Biochemist: What is the target, and where does the binder sit?

Structural biologist: It is 2-dehydro-3-deoxy-phosphogluconate aldolase from Actinomycetes. A 64-residue minibinder lies across a mostly helical patch and its neighboring loops. All structures and binding outcomes here are computed, not measured.

Biochemist: The target sequence is: MEPTRPVRGQDADALARLHAAGVVPVIVIDDVAAARPLADLLAGAGLDCVEITLRTEAAPSALRAVAERGDLLVGAGTVLEPDDVERCVDAGARFIVSPGLDPQVVERCQSLGVTVLPGVATASELLCARRRGLRAVKFFPAEPAGGLPALTALAAAVPDLRFMPTGGVGPDNLRRYLREPAVLAVGGSWMAPRDLLAARDWSEIGARCAHAAGVAAESGSRAG

The starting binder is: MPRGRRITEEDLEELARRLSRRGPDERSLGKAAAVLFEAAVESGNEKRRRRFDRFAYDLADRLD

Predicted complex (target, then binder):
């Protein structure tokens, strides 16, 4: 079937930018007014990518506001339905993240030419993603699914795919994930969690972002 | 608009003073700027320094 239809691949620029960034803040925004100050802070800290989840009514507007900067790679997270993909792309999303592998979501992303990173936690899901031509997946939820040992076992079995571990990652394990050659980038909410955003605690968010950016930029961990 | 001059520690101190006079959210941004400045300087990375300088100029523009 696929040899007879045009197949848009994953956006090579988006994957390269994710890899270069190394760390992708995952953001739940309740108030669209926080979106631009947050985006400014992320850029100022040297973080080039951000994932805005669809878990709140403010999310589409926040996604648009962040994308309007033009210099951050903005993705939409928690994309559960194919119909949400077009809405996110229209708002400026350059990559789409889902918590699991739904073939209809993947197919919609491929038809629109937008990069998709479906969540996988098992070998069967990984093989399904591979069969669909994906070069990268989200490993989710990373720590509950077995963490780095589980990720390395999957990577050894299917060495042509890269992973974005998300779920349970923070300052204490970030460096270990980033050192793994199979890891494309690491996603996580610890840098700008919902409660700090609601409080407008920009100094604490800034500190966490600067630390994460510093770890991502370390010699050796970013060379790969 | 030319923004080629590196932000100095003196520039940052003045920016922080101006932000503190605007309110608690702006004071928090001023503290964030100090954190980002230290990180950019410690990195020795020119790209990160330029990203910080742009952030600082953008904050200053909002106050003017």
């Amino acid at each position: 079937m696929e040899p007879t239809r045009p197949v848009r691949g994953q956006d090579a620029d988006a994957l390269a930018r994710l890899h270069a960034a190394g760390v992708v803040p995952v953001i739940v925004i309740d108030d669209v007014a926080a979106a631009r100050p947050l985006a400014d802070l992320l850029a100022g800290a040297g973080l080039d990518c951000v994932e805005i989840t669809l878990r709140t009514e403010a999310a589409p507007s926040a996604l648009r506001a962040v994308a309007e900067r033009g210099d951050l790679l903005v993705g939409a997270g928690t994309v559960l339905e194919p119909d949400d993909v077009e809405r996110c792309v229209d708002a400026g999303a350059r990559f789409i993240v889902s918590p699991g592998l739904d073939p209809q979501v993947v197919e919609r992303c491929q038809s629109l030419g937008v990069t998709v990173l479906p969540g996988v936690a098992t070998a069967s899901e990984l093989l399904c993603a591979r069969r669909r031509g994906l070069r990268a997946v989200k490993f989710f939820p990373a720590e509950p699914a077995g963490g780095l040992p589980a990720l390395t076992a999957l990577a050894a079995a299917v060495p042509d795919l890269r992973f974005m571990p998300t779920g349970g990652v923070g300052p204490d394990n970030l460096r270990r994930y980033l050192r793994e050659p199979a890891v494309l980038a690491v996603g996580g909410s610890w840098m700008a969690p919902r409660d700090l955003l609601a409080a407008r605690d920009w100094s604490e968010i800034g500190a966490r972002c600067a630390h994460a950016a510093g770890v991502a930029a370390e010699s050796g961990s970013r060379a790969g | 608009m030319p923004r080629g001059r590196r932000i100095t520690e003196e520039d940052l101190e003045e920016l922080a003073r101006r932000l503190s006079r605007r309110g608690p959210d702006e004071r928090s941004l001023g503290k964030a700027a100090a954190v980002l400045f230290e990180a950019a300087v410690e990195s020795g990375n020119e790209k990160r320094r330029r990203r910080f300088d742009r952030f600082a100029y953008d904050l200053a523009d909002r106050l003017d």

Should the binder swap Ala32→Thr be considered a gain-of-binding mutant?

Structural biologist: No, it is predicted to lose binding heavily. Ala32, on the binder's second helix, rests against target Trp202. With threonine, no reliable pose emerges, perhaps because the branched side chain lacks room.

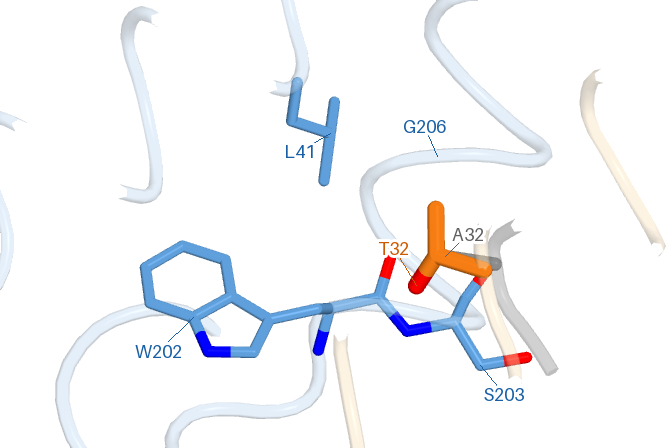
Ala32→Thr near target Leu41 and Trp202, with the old side chain gray, the new one orange and target residues blue. In every panel, a dashed line is a polar contact in that particular model; a bond that most other predictions lack is treated as absent in the text.

Biochemist: Does Ala32→Val gain or lose affinity?

Structural biologist: It loses much of its predicted affinity, again without a dependable pose. Valine resembles threonine in shape but is nonpolar, so bulk beside target Trp202 seems likelier than polarity to be the problem.

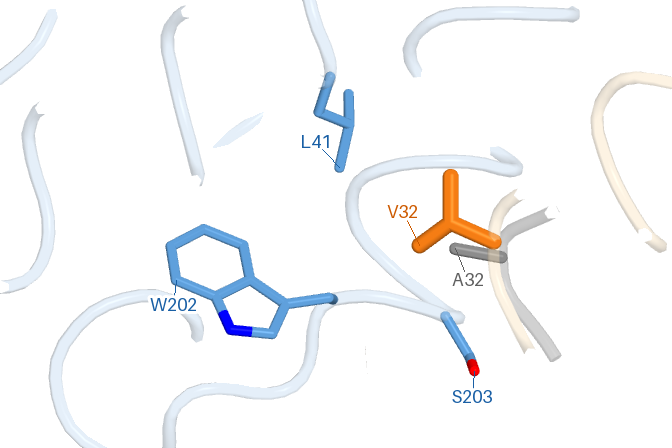
Ala32→Val near target Leu41, Trp202 and Ser203.

Biochemist: Is Leu36→Thr stronger, weaker or unchanged?

Structural biologist: Much weaker, as modelled. Leu36, also on the second helix, covers target Leu41, Gly44, Ala45 and Gly206, while threonine reaches only Ala45. Binder Asp58 gains a salt bridge to target Arg69 but approaches the like-charged Asp40. A smaller, polar residue probably fills this hydrophobic patch poorly.

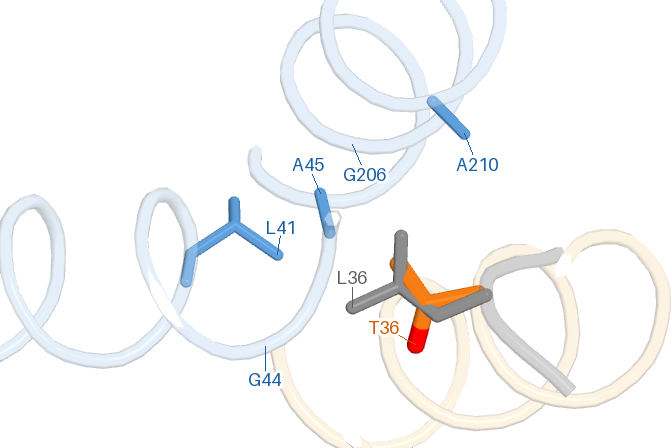
Leu36→Thr near target Leu41, Gly44, Ala45 and Gly206.

Biochemist: Can Phe55→Met be regarded as beneficial?

Structural biologist: No, it is predicted to be very detrimental. Phe55, on the third helix, lies over target Asp40, Leu41 and Gly44, and the mutant has no convincing pose. Glycine leaves backbone exposed, which a flat ring may cover better than a flexible chain.

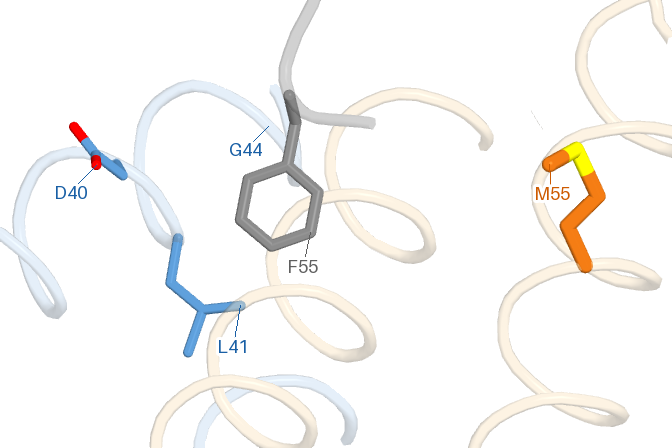
Phe55→Met, overlaid on the earlier pose, with target Asp40, Leu41 and Gly44.

Biochemist: Does Leu29→Arg/Ala32→Ser count as a gain?

Structural biologist: No, computed binding falls sharply. Both original residues touch target Trp202, as do their replacements. Arg29 also reaches target Pro37 and forms a salt bridge with Asp40. Those contacts don't explain the loss, and neither swap can be singled out.

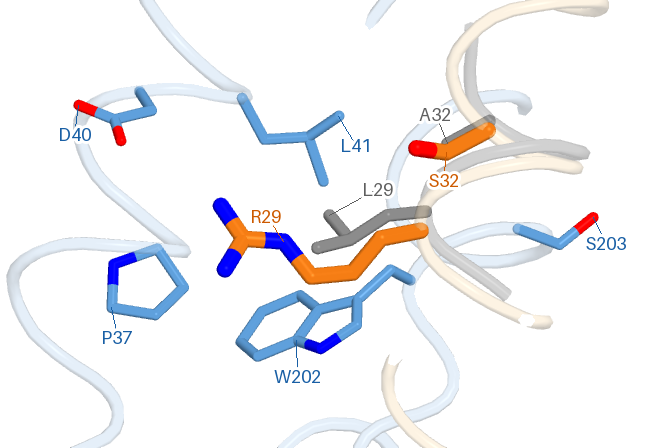
Leu29→Arg/Ala32→Ser near target Pro37, Asp40 and Trp202.

Biochemist: What happens to affinity with Ser28→Val/Val35→Ile?

Structural biologist: Predicted affinity drops steeply, and the pose is uncertain. Binder Ser28 hydrogen-bonds to the backbone of target Trp202 and Ser203, while Val35 touches target Ala207. Valine has no hydroxyl to offer that backbone, though this pair alone can't assign blame.

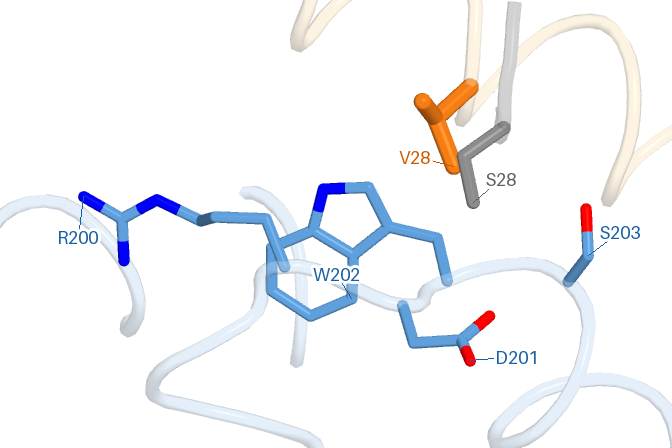
Ser28→Val near target Arg200, Trp202 and Ser203.

Biochemist: Where does Ala39→Met/Arg51→Trp belong: stronger, weaker or no change?

Structural biologist: Far weaker in the prediction, with no trustworthy pose. Binder Ala39 only grazes target Ala210, but Arg51 hydrogen-bonds to the backbone of target Ala43 and pairs with Asp48. Tryptophan cannot keep that salt bridge, and methionine may add crowding.

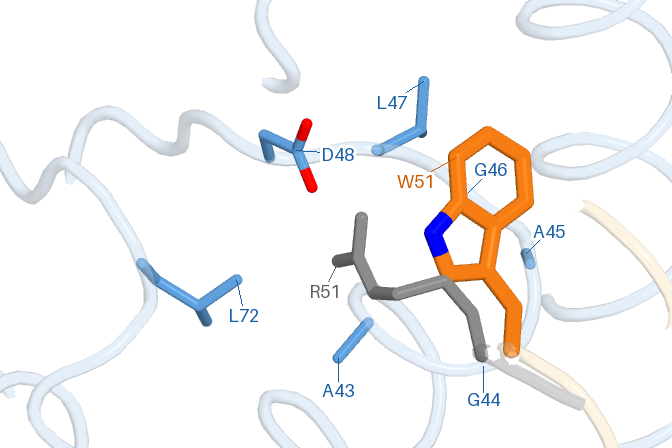
Arg51→Trp near target Ala43, Gly46 and Asp48.

Biochemist: Does Arg48→Met/Phe55→Gln help engage the target?

Structural biologist: No, it is expected to hurt badly, and the binder finds no settled placement. Binder Arg48 only brushes target Ala45, Ala210, Ala213 and Gly214. Losing the Phe55 ring over target Leu41 and Gly44 could suffice, given the methionine result there, but the swaps aren't separated.

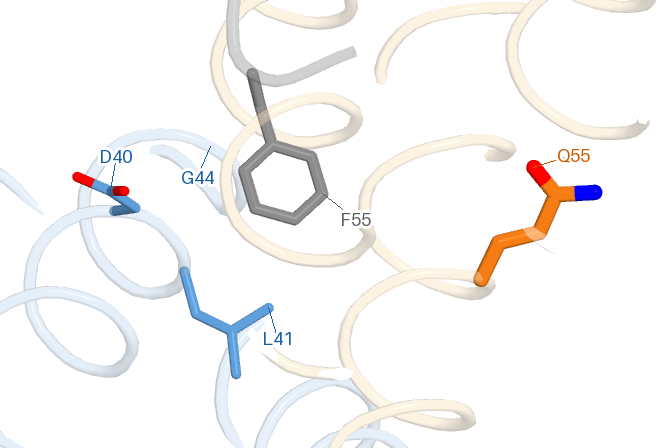
Phe55→Gln, overlaid on the earlier pose, with target Asp40, Leu41 and Gly44.

Biochemist: Is Ala32→Thr/Leu36→Val a gain-of-binding mutant?

Structural biologist: No, it suffers a large predicted loss and lacks a reliable pose. Thr32, beside target Trp202, does that by itself, so we learn little about shortening the side chain over target Leu41 and Ala45.

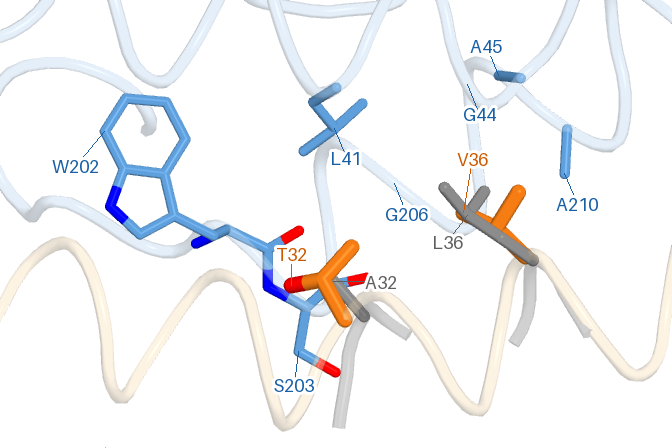
Ala32→Thr/Leu36→Val near target Leu41, Ala45 and Trp202.

Biochemist: Does Ser28→Arg gain or lose affinity?

Structural biologist: Neither; predicted affinity is roughly conserved. Serine's hydrogen bonds to target Trp202 and Ser203 give way to packing against target Arg200 and a bond to its backbone. Binder Asp25 also gains a hydrogen bond to Trp202. These may compensate, and the starting design remains the current lead.

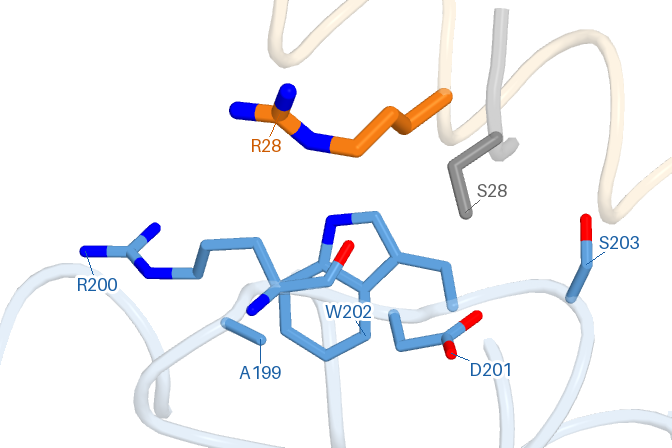
Ser28→Arg near target Arg200, Trp202 and Ser203.

Biochemist: How would you sort Glu9→Arg/Lys47→Arg?

Structural biologist: As a stronger predicted binder, so it becomes the current lead. Position 9, on the first helix, makes no lasting target contact either way. On the third helix, Lys47 scarcely reaches target Asp48, whereas arginine forms a salt bridge with it and touches Gly224. That longer reach plausibly explains the gain, although Arg9 could contribute indirectly.

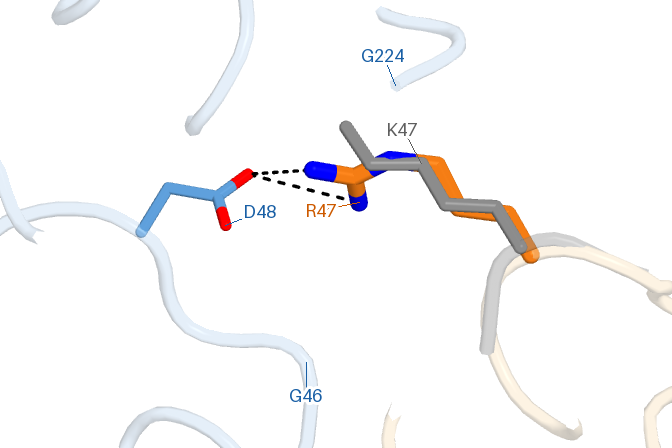
Lys47→Arg near target Gly46, Asp48 and Gly224.

Biochemist: Is Asp25→Glu beneficial on top of that?

Structural biologist: Yes, it is predicted to be, and it is carried into the current lead. Asp25, on the second helix, merely lies against target Arg200. Glutamate forms a salt bridge with it, and also touches and hydrogen-bonds to Trp202. Binder Ser28 trades a bond to the Arg200 backbone for one to the Ser203 backbone, and binder Lys31 now meets Ser203. The extra methylene apparently brings the carboxylate within reach of its partners.

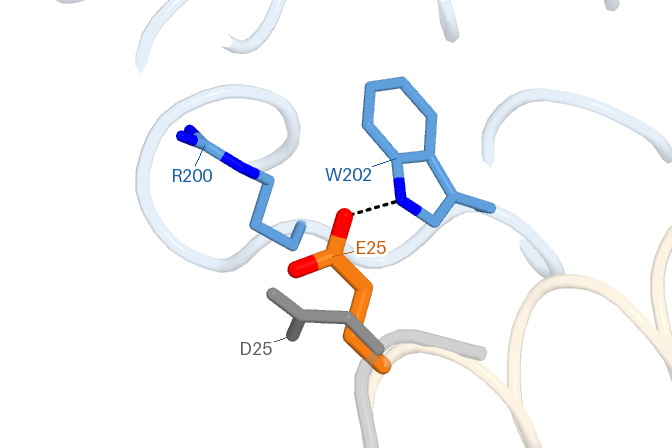
Asp25→Glu near target Arg200 and Trp202.

Biochemist: Should Leu36→Ile/Glu38→Ala be considered a gain?

Structural biologist: No, it is about neutral in the prediction, so the current lead stands. Ile36 keeps target Leu41 and Ala45 but gives up Gly44 and Gly206, and binder Arg48 loses its hydrogen bond to the Ala45 backbone. Position 38 has no steady target contact before or after. Unlike threonine, isoleucine retains leucine's hydrophobic bulk, which may be what counts.

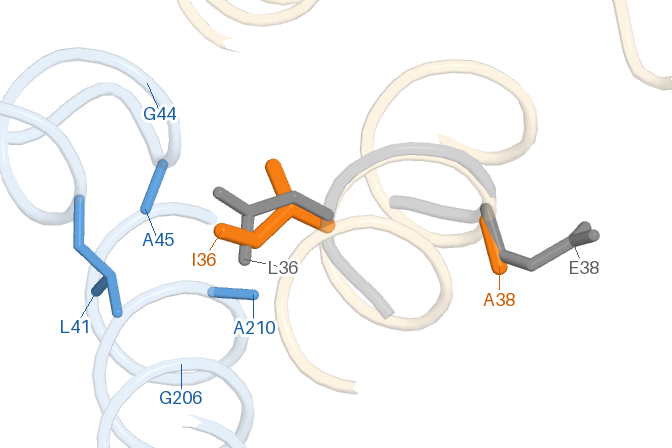
Leu36→Ile/Glu38→Ala, with target Leu41, Gly44, Ala45 and Gly206.

Biochemist: Does Glu25→Arg/Phe55→Leu gain or lose affinity against the current lead?

Structural biologist: It loses a great deal of computed affinity. Arg25 puts a positive charge beside target Arg200, giving up the salt bridge and the Trp202 hydrogen bond. Leu55 still touches target Asp40, Leu41 and Gly44, but binder Leu36 loses Leu41 and Gly44. Charge repulsion is a reasonable suspect, though the missing ring may matter too.

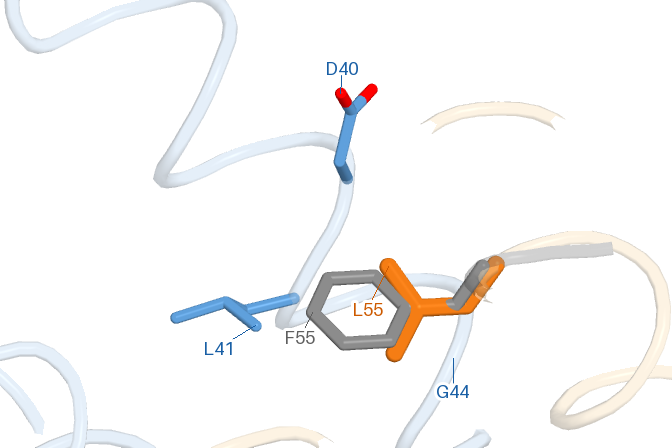
Phe55→Leu near target Asp40, Leu41 and Gly44.

Biochemist: Is Val35→Ile/Leu36→Ile stronger, weaker or unchanged?

Structural biologist: Essentially unchanged, as modelled, and it isn't adopted. Ile35 meets target Ala207 as valine does. Ile36 again keeps only target Leu41 and Ala45, and binder Arg48 again loses its backbone hydrogen bond. Tolerance of Ile35 suggests that Val28 drives the loss in Ser28→Val/Val35→Ile, although the backgrounds differ.

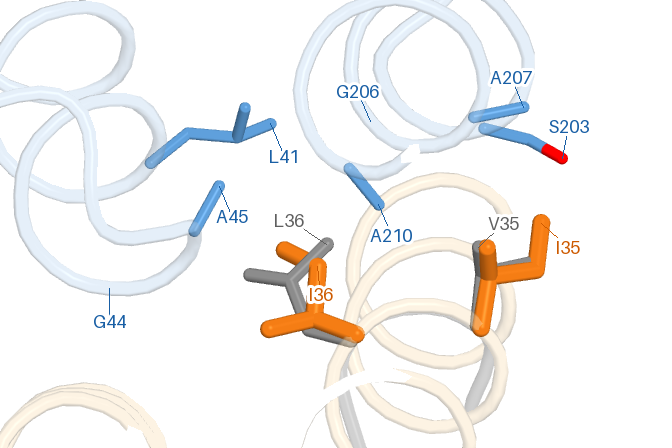
Val35→Ile/Leu36→Ile near target Leu41, Ala45 and Ala207.

Biochemist: Which design is best overall?

Structural biologist: Glu9→Arg/Asp25→Glu/Lys47→Arg, which has a confidently modelled interface and is predicted to bind far better than the start.

Its sequence is: MPRGRRITREDLEELARRLSRRGPEERSLGKAAAVLFEAAVESGNERRRRRFDRFAYDLADRLD

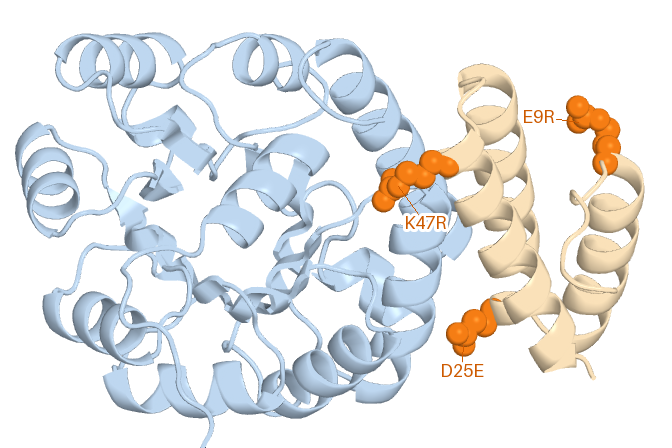
The final complex, with the target pale blue, the binder pale orange and side chains that differ from the start as orange spheres.

Biochemist: So what does this target want from a binder?

Structural biologist: The predictions favor a closely fitted nonpolar center with long charged side chains at its edges. In the binder's center, that means alanine at 32 and leucine at 29 against target Trp202, valine or isoleucine at 35 against Ala207, leucine or isoleucine at 36 over Leu41 and Ala45, and phenylalanine at 55 over Leu41 and Gly44.

At the edges, they favor glutamate at 25 facing target Arg200, serine or arginine at 28 to bond with the nearby backbone, and arginines at 47 and 51 facing target Asp48. The evidence for positions 29, 35, 47 and 51, and for isoleucine at 36, comes only from paired swaps.

They disfavor branched residues at 32, a small polar residue at 36 and methionine at 55. Less certainly, they argue against other nonaromatic residues at 55, valine at 28 and a positive charge at 25.